# Minibinder substitutions against a RelE/ParE family toxin

The target is a type II toxin-antitoxin system RelE/ParE family toxin from Pseudomonadota.

Target sequence: MPELEWTELARADLLAIVDYISDDNPDAAQRLKDDIEAKTAKLSEYPKLYRPGRILGTRELVVWANYVIVYSEDPFVVRILRVLHAAQQWPPAAAVSSSNPASQ

Starting minibinder: QSKKEKKKKRKKKYRKIIRETQAQMKALKAEVAAEGGRPTAAQADELLELKLKLIHAKKMAAQ

This is the structural model for those sequences.
Amino acid sequence: MPELEWTELARADLLAIVDYISDDNPDAAQRLKDDIEAKTAKLSEYPKLYRPGRILGTRELVVWANYVIVYSEDPFVVRILRVLHAAQQWPPAAAVSSSNPASQ
Amino acid sequence: QSKKEKKKKRKKKYRKIIRETQAQMKALKAEVAAEGGRPTAAQADELLELKLKLIHAKKMAAQ
């Protein structure tokens, strides 16, 4: 079973989202954090469960319709790369050359 | 009343936790800013844990 890892950037993403939501709805912030952690923990068992992502080599898990978890997987590790709100720009303009046309 | 006393003790307890947690977050945010403004993985984890602790303490103090 592959190990689950969170990148530094994904950890910062989660913090920013929890901070943002908690200003208006602290209970929702807690529930979102718990749901993201629960769903990402399942990726160790089912690393290919979710569709190929917009960037080649990634997959995307949608939580609550509006949050996208971008992750990669190989036989040894599932790596959480980003946690994004659906309104955020993804992929970033600098990463366009590595975009996955199939995800569109 | 015994219920009123228990609520007052709980509010006092969680108000202390709120103050301490806010001070810890402020200190850690200052450390992040002094180091270039981007938290390390460990700093992001600690800030998130402190944020969730603060959320819980505010909820308990409001009950």

All structures and outcomes here are computed predictions, not laboratory measurements.

## D45->H

D45->H ranks far worse than the starting design. D45, in the binder's second helix, rests against target R11 and forms a salt bridge with it. With histidine, the binder cannot be placed reliably, plausibly because the negative charge that paired with the arginine is gone.

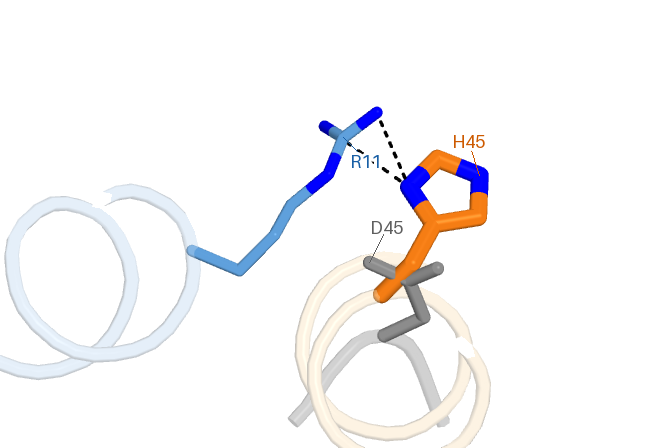
Binder D45->H beside target R11, with the old side chain gray, the new one orange and target residues blue. Here and below, any dashes link polar atoms that lie close in one sampled model; the discussion ignores those that don't recur across predictions.

## M25->K

M25->K is predicted to diminish binding sharply. M25, in the binder's first helix, has no consistent contact with the target, yet the lysine variant has no dependable binding mode. The contacts do not explain this loss.

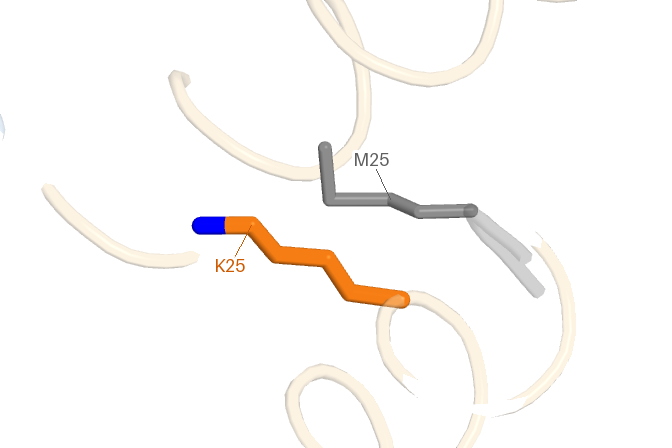
Binder M25->K, with no target residue close enough to draw.

## L48->Y

Predicted affinity is much lower with L48->Y. In the second helix, L48 sits against a hydrophobic patch formed by target L14, L15 and V18. The tyrosine variant's placement is uncertain, which suggests that a bulky ring with a polar hydroxyl fits this patch poorly.

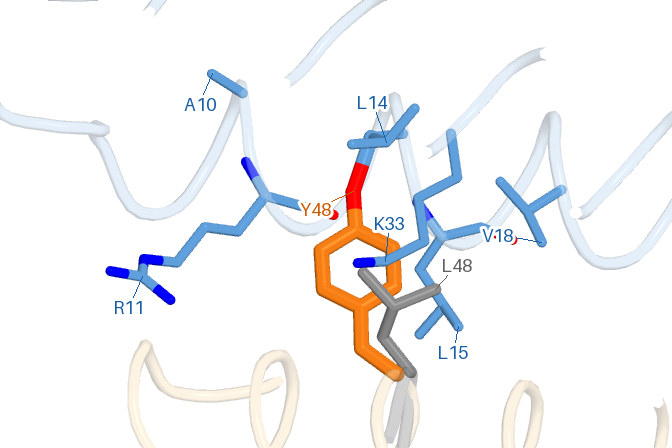
Binder L48->Y with target A10, R11, L14, L15, V18 and K33.

## P39->V

P39->V is predicted to be tolerated, with no clear gain, so the starting design stays. P39, in the loop between the binder's helices, only grazes target E8 and A12. Valine keeps the faint E8 contact, so little changes at the interface.

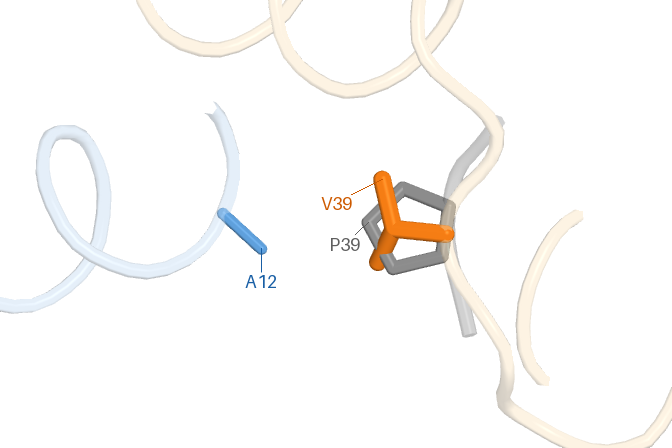
Binder P39->V beside target A12.

## D45->S

D45->S ranks worse than the starting design. Serine is polar but short and uncharged, so it cannot reproduce the aspartate's salt bridge to target R11. No reliable complex emerges.

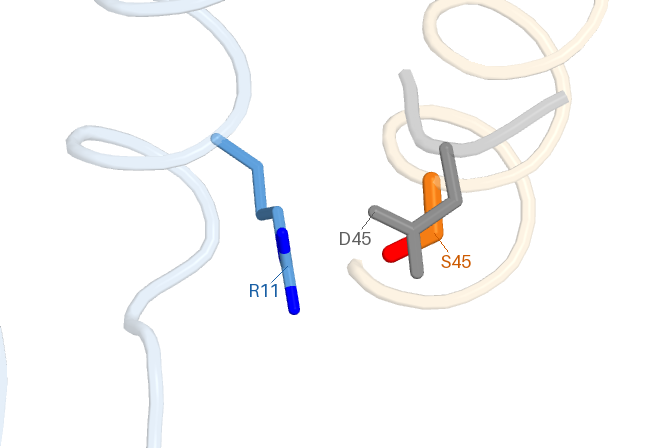
Binder D45->S beside target R11.

## D45->G

D45->G is predicted to be damaging, and the binder's placement is again uncertain. Glycine removes the side chain that met target R11 and may also loosen the helix. The simplest reading of histidine, serine and glycine together is that all lack the acidic group.

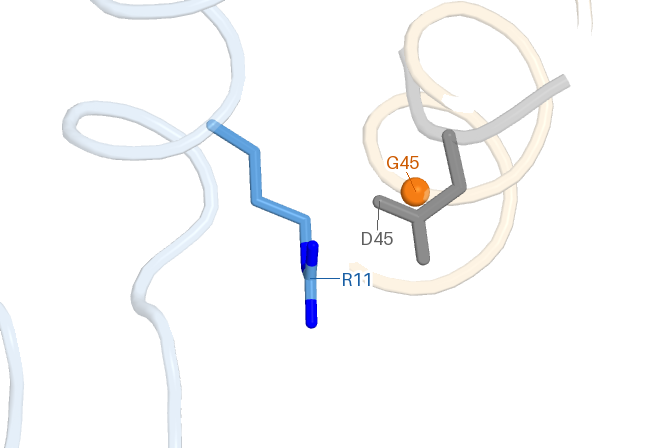
Binder D45->G beside target R11.

## L52->M

L52->M is predicted to boost binding greatly and becomes the best design so far. Leucine at this second-helix position contacts target K33, while methionine reaches both K33 and Q30. Its longer, unbranched side chain probably lies more easily along the nonpolar stems of these polar residues.

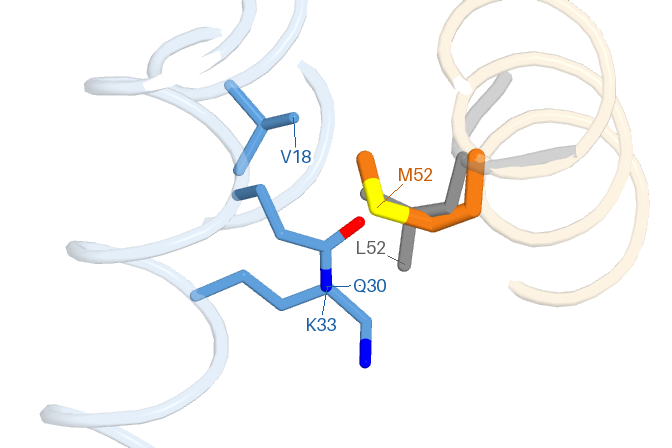
Binder L52->M with target V18, Q30 and K33.

## D45->S with M52 in place

On the design carrying M52, D45->S ranks far worse. This time the complex can be modelled, and it shows serine only brushing target R11, without the salt bridge. Binder P39, which rests on target A12 in the best design so far, loses that contact too. D45 may therefore help seat the nearby loop.

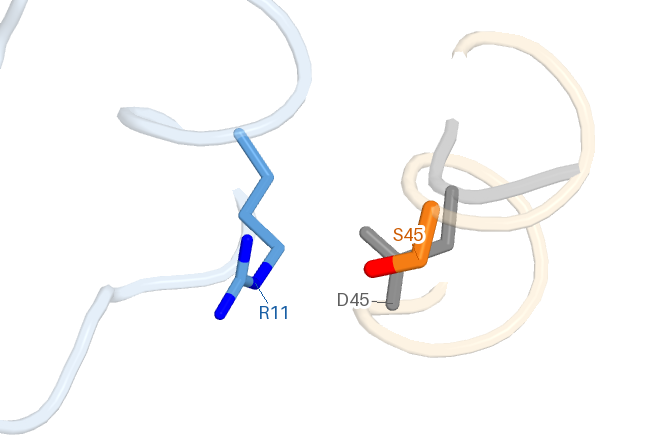
Binder D45->S beside target R11, in the design carrying M52.

## A41->P

A41->P is predicted to be severely damaging. A41 lies near the start of the binder's second helix, against target E8, and the proline variant has no trustworthy placement. Proline lacks an amide hydrogen and restricts the backbone, either of which could upset a close approach to the glutamate.

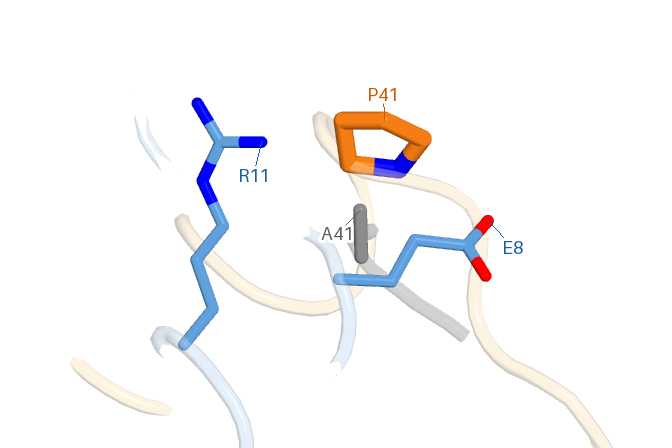
Binder A41->P with target E8 and R11.

## K51->V

K51->V ranks far better and joins M52 in the best design so far. K51, in the second helix, lies against target D19, forms a salt bridge with it and hydrogen-bonds to target S22. Valine gives up the polar bonds but still touches D19.

The contacts alone do not explain the gain. One possibility is that a compact nonpolar side chain fits this spot better and avoids the cost of stripping water from a lysine.

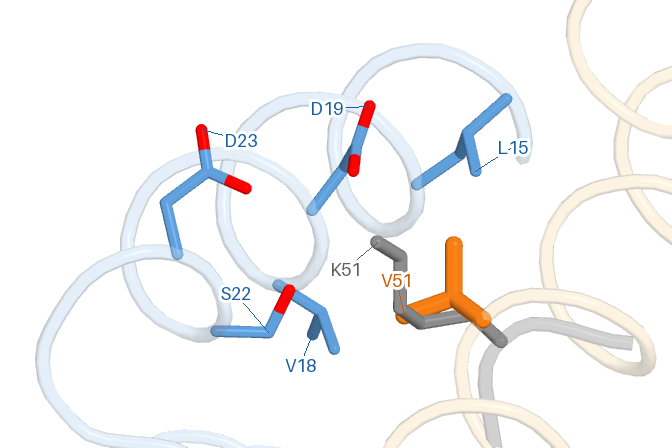
Binder K51->V with target L15, V18, D19, S22 and D23.

## A44->H

With A44->H, predicted affinity is much lower than for the best design so far. The methyl group of A44, in the second helix, sits against target R11. Histidine leaves the binding mode unresolved, probably because its ring needs more room than the site offers.

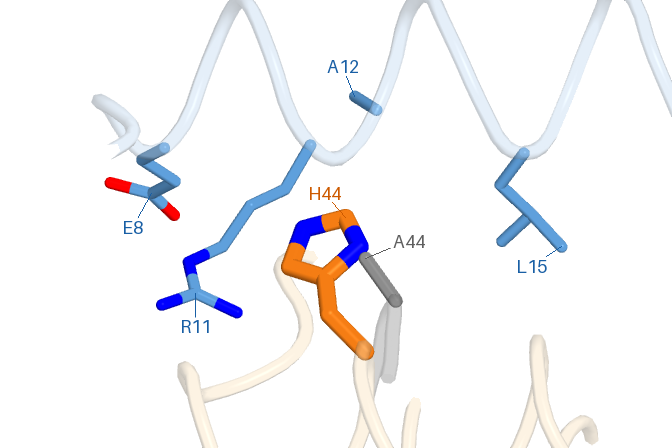
Binder A44->H with target E8, R11, A12 and L15.

## P39->G

P39->G is predicted to diminish binding substantially. The loop proline rests on target A12, whereas glycine only skims target E8, and binder A44 also loses its contact with target R11. Since valine is tolerated in the starting design, proline itself may not be essential. The loop more likely needs some bulk or backbone restraint, and glycine offers neither.

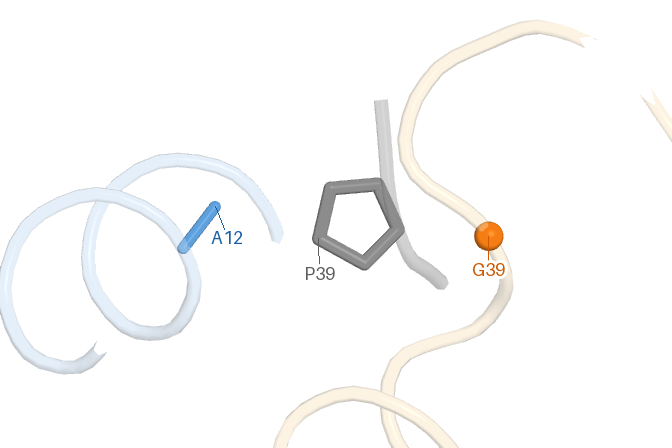
Binder P39->G beside target A12.

## I55->V

I55->V leaves the ranking about the same and is not carried forward. I55, further along the second helix, contacts target S22 and P26, while the shorter valine keeps only P26. This suggests that the nonpolar contact with the proline ring is enough here.

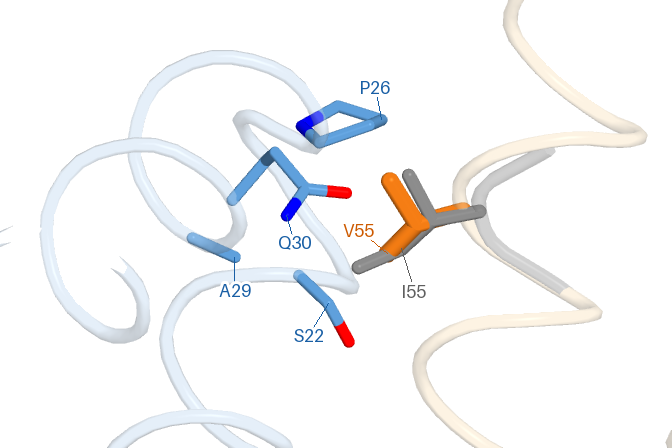
Binder I55->V with target S22, P26, A29 and Q30.

## K59->I

K59->I ranks far worse. Near the end of the second helix, K59 forms a salt bridge with target D27 in the starting design but is only marginally in contact in the best design so far. Isoleucine lies against both P26 and D27, so added contact does not account for the result. A greasy side chain may suit the acidic D27 less well than a positive charge does.

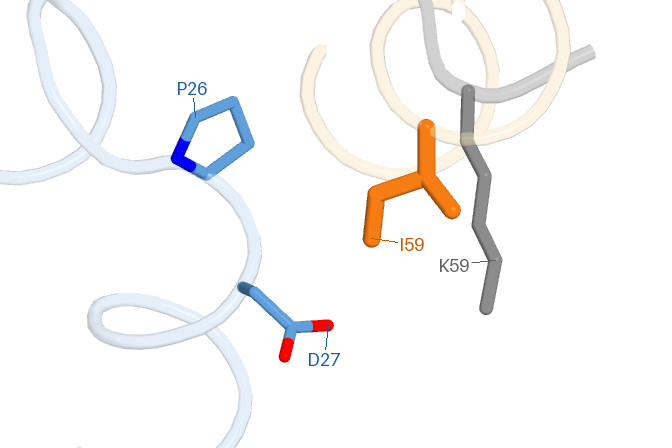
Binder K59->I with target P26 and D27.

## A41->V

A41->V lowers predicted affinity. In the best design so far, A41 touches target E8 and also hydrogen-bonds to it through the backbone. Valine keeps the contact but loses the hydrogen bond. Its branched side chain may hold the backbone away, and the earlier proline result also fits a need for this close approach.

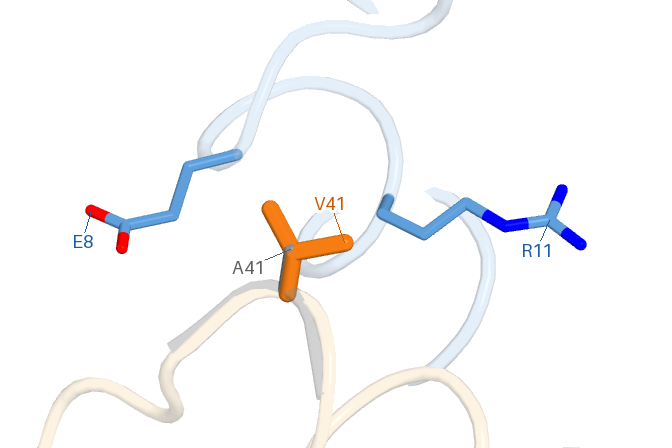
Binder A41->V with target E8 and R11.

## A23->K

A23->K is predicted to be neutral and is not kept. Neither alanine nor lysine at this position in the binder's first helix makes a lasting target contact, which probably explains the indifference.

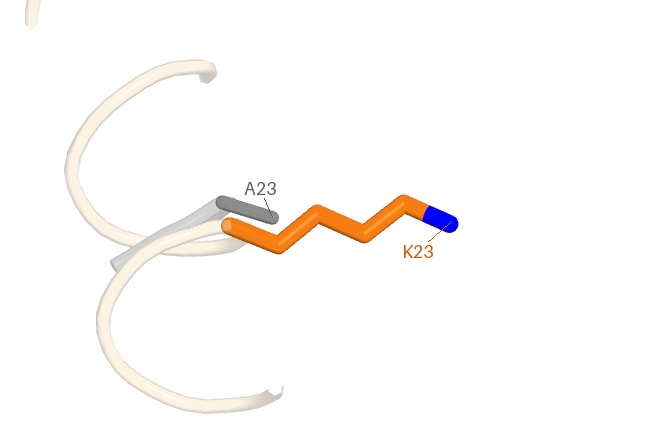
Binder A23->K, with no target residue close enough to draw.

## M25->K with V51 and M52 in place

M25->K now ranks about level with the best design so far and is not adopted. Methionine lightly touches target D19, while lysine forms a salt bridge with it, and binder A41 gains a contact with target R11. These additions bring no clear predicted benefit. The same substitution ranks far worse in the starting design, so its effect appears to depend on the surrounding sequence.

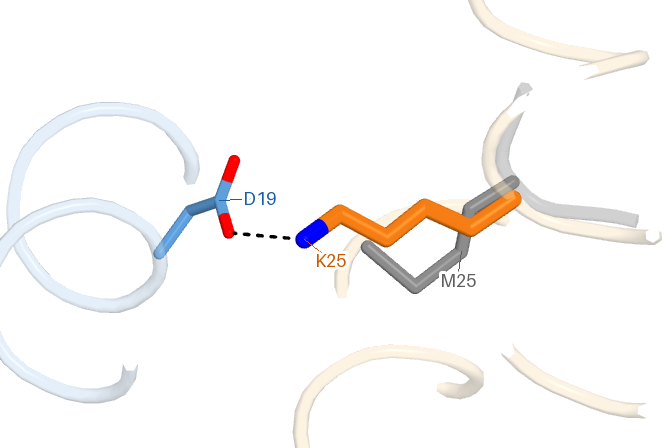
Binder M25->K beside target D19, in the design carrying V51 and M52.

## Final design

The best design overall carries K51->V/L52->M. It ranks far better than the starting design, and its interface is predicted with confidence.

Final sequence: QSKKEKKKKRKKKYRKIIRETQAQMKALKAEVAAEGGRPTAAQADELLELVMKLIHAKKMAAQ

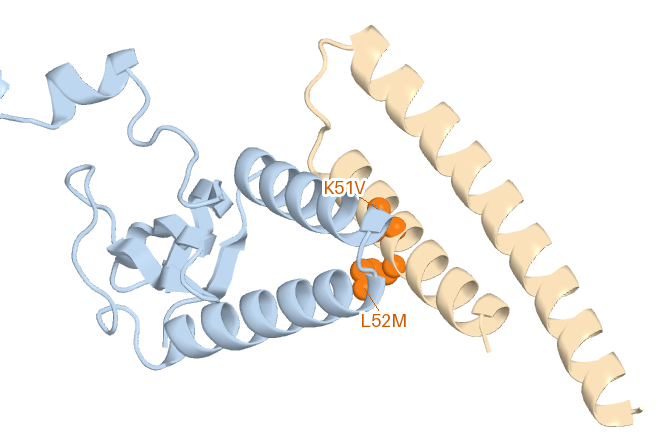
The final complex, with the target pale blue, the binder pale orange and the substituted side chains at 51 and 52 as orange spheres.

## What the predictions favor against this target

The binder's second helix carries most of the interface, lying along a helical surface of the target. At its center, the predictions favor aliphatic side chains. Binder L47 meets target L15, and L48 covers target L14, L15, V18 and K33. Position 47 is untested, and tyrosine fares badly at 48.

The two large predicted gains are also nonpolar: valine at binder position 51 against target D19, and methionine at 52 against target Q30 and K33. At binder position 55, either isoleucine or valine serves to cover target P26.

Near the start of the helix, the predictions favor an acidic D45 to pair with target R11, and small alanines at 41 and 44 against target E8 and R11. Binder P39 rests on target A12. Avoid removing the charge at 45, enlarging 41 or 44, or placing glycine at 39.

Charge pairs need judging site by site. Lysine is preferred to isoleucine at binder position 59, near target D27. Target D19 forms a salt bridge with binder K29 in the final design, but lysines that pair with it from position 25 or 51 offer no predicted advantage over the nonpolar residues there.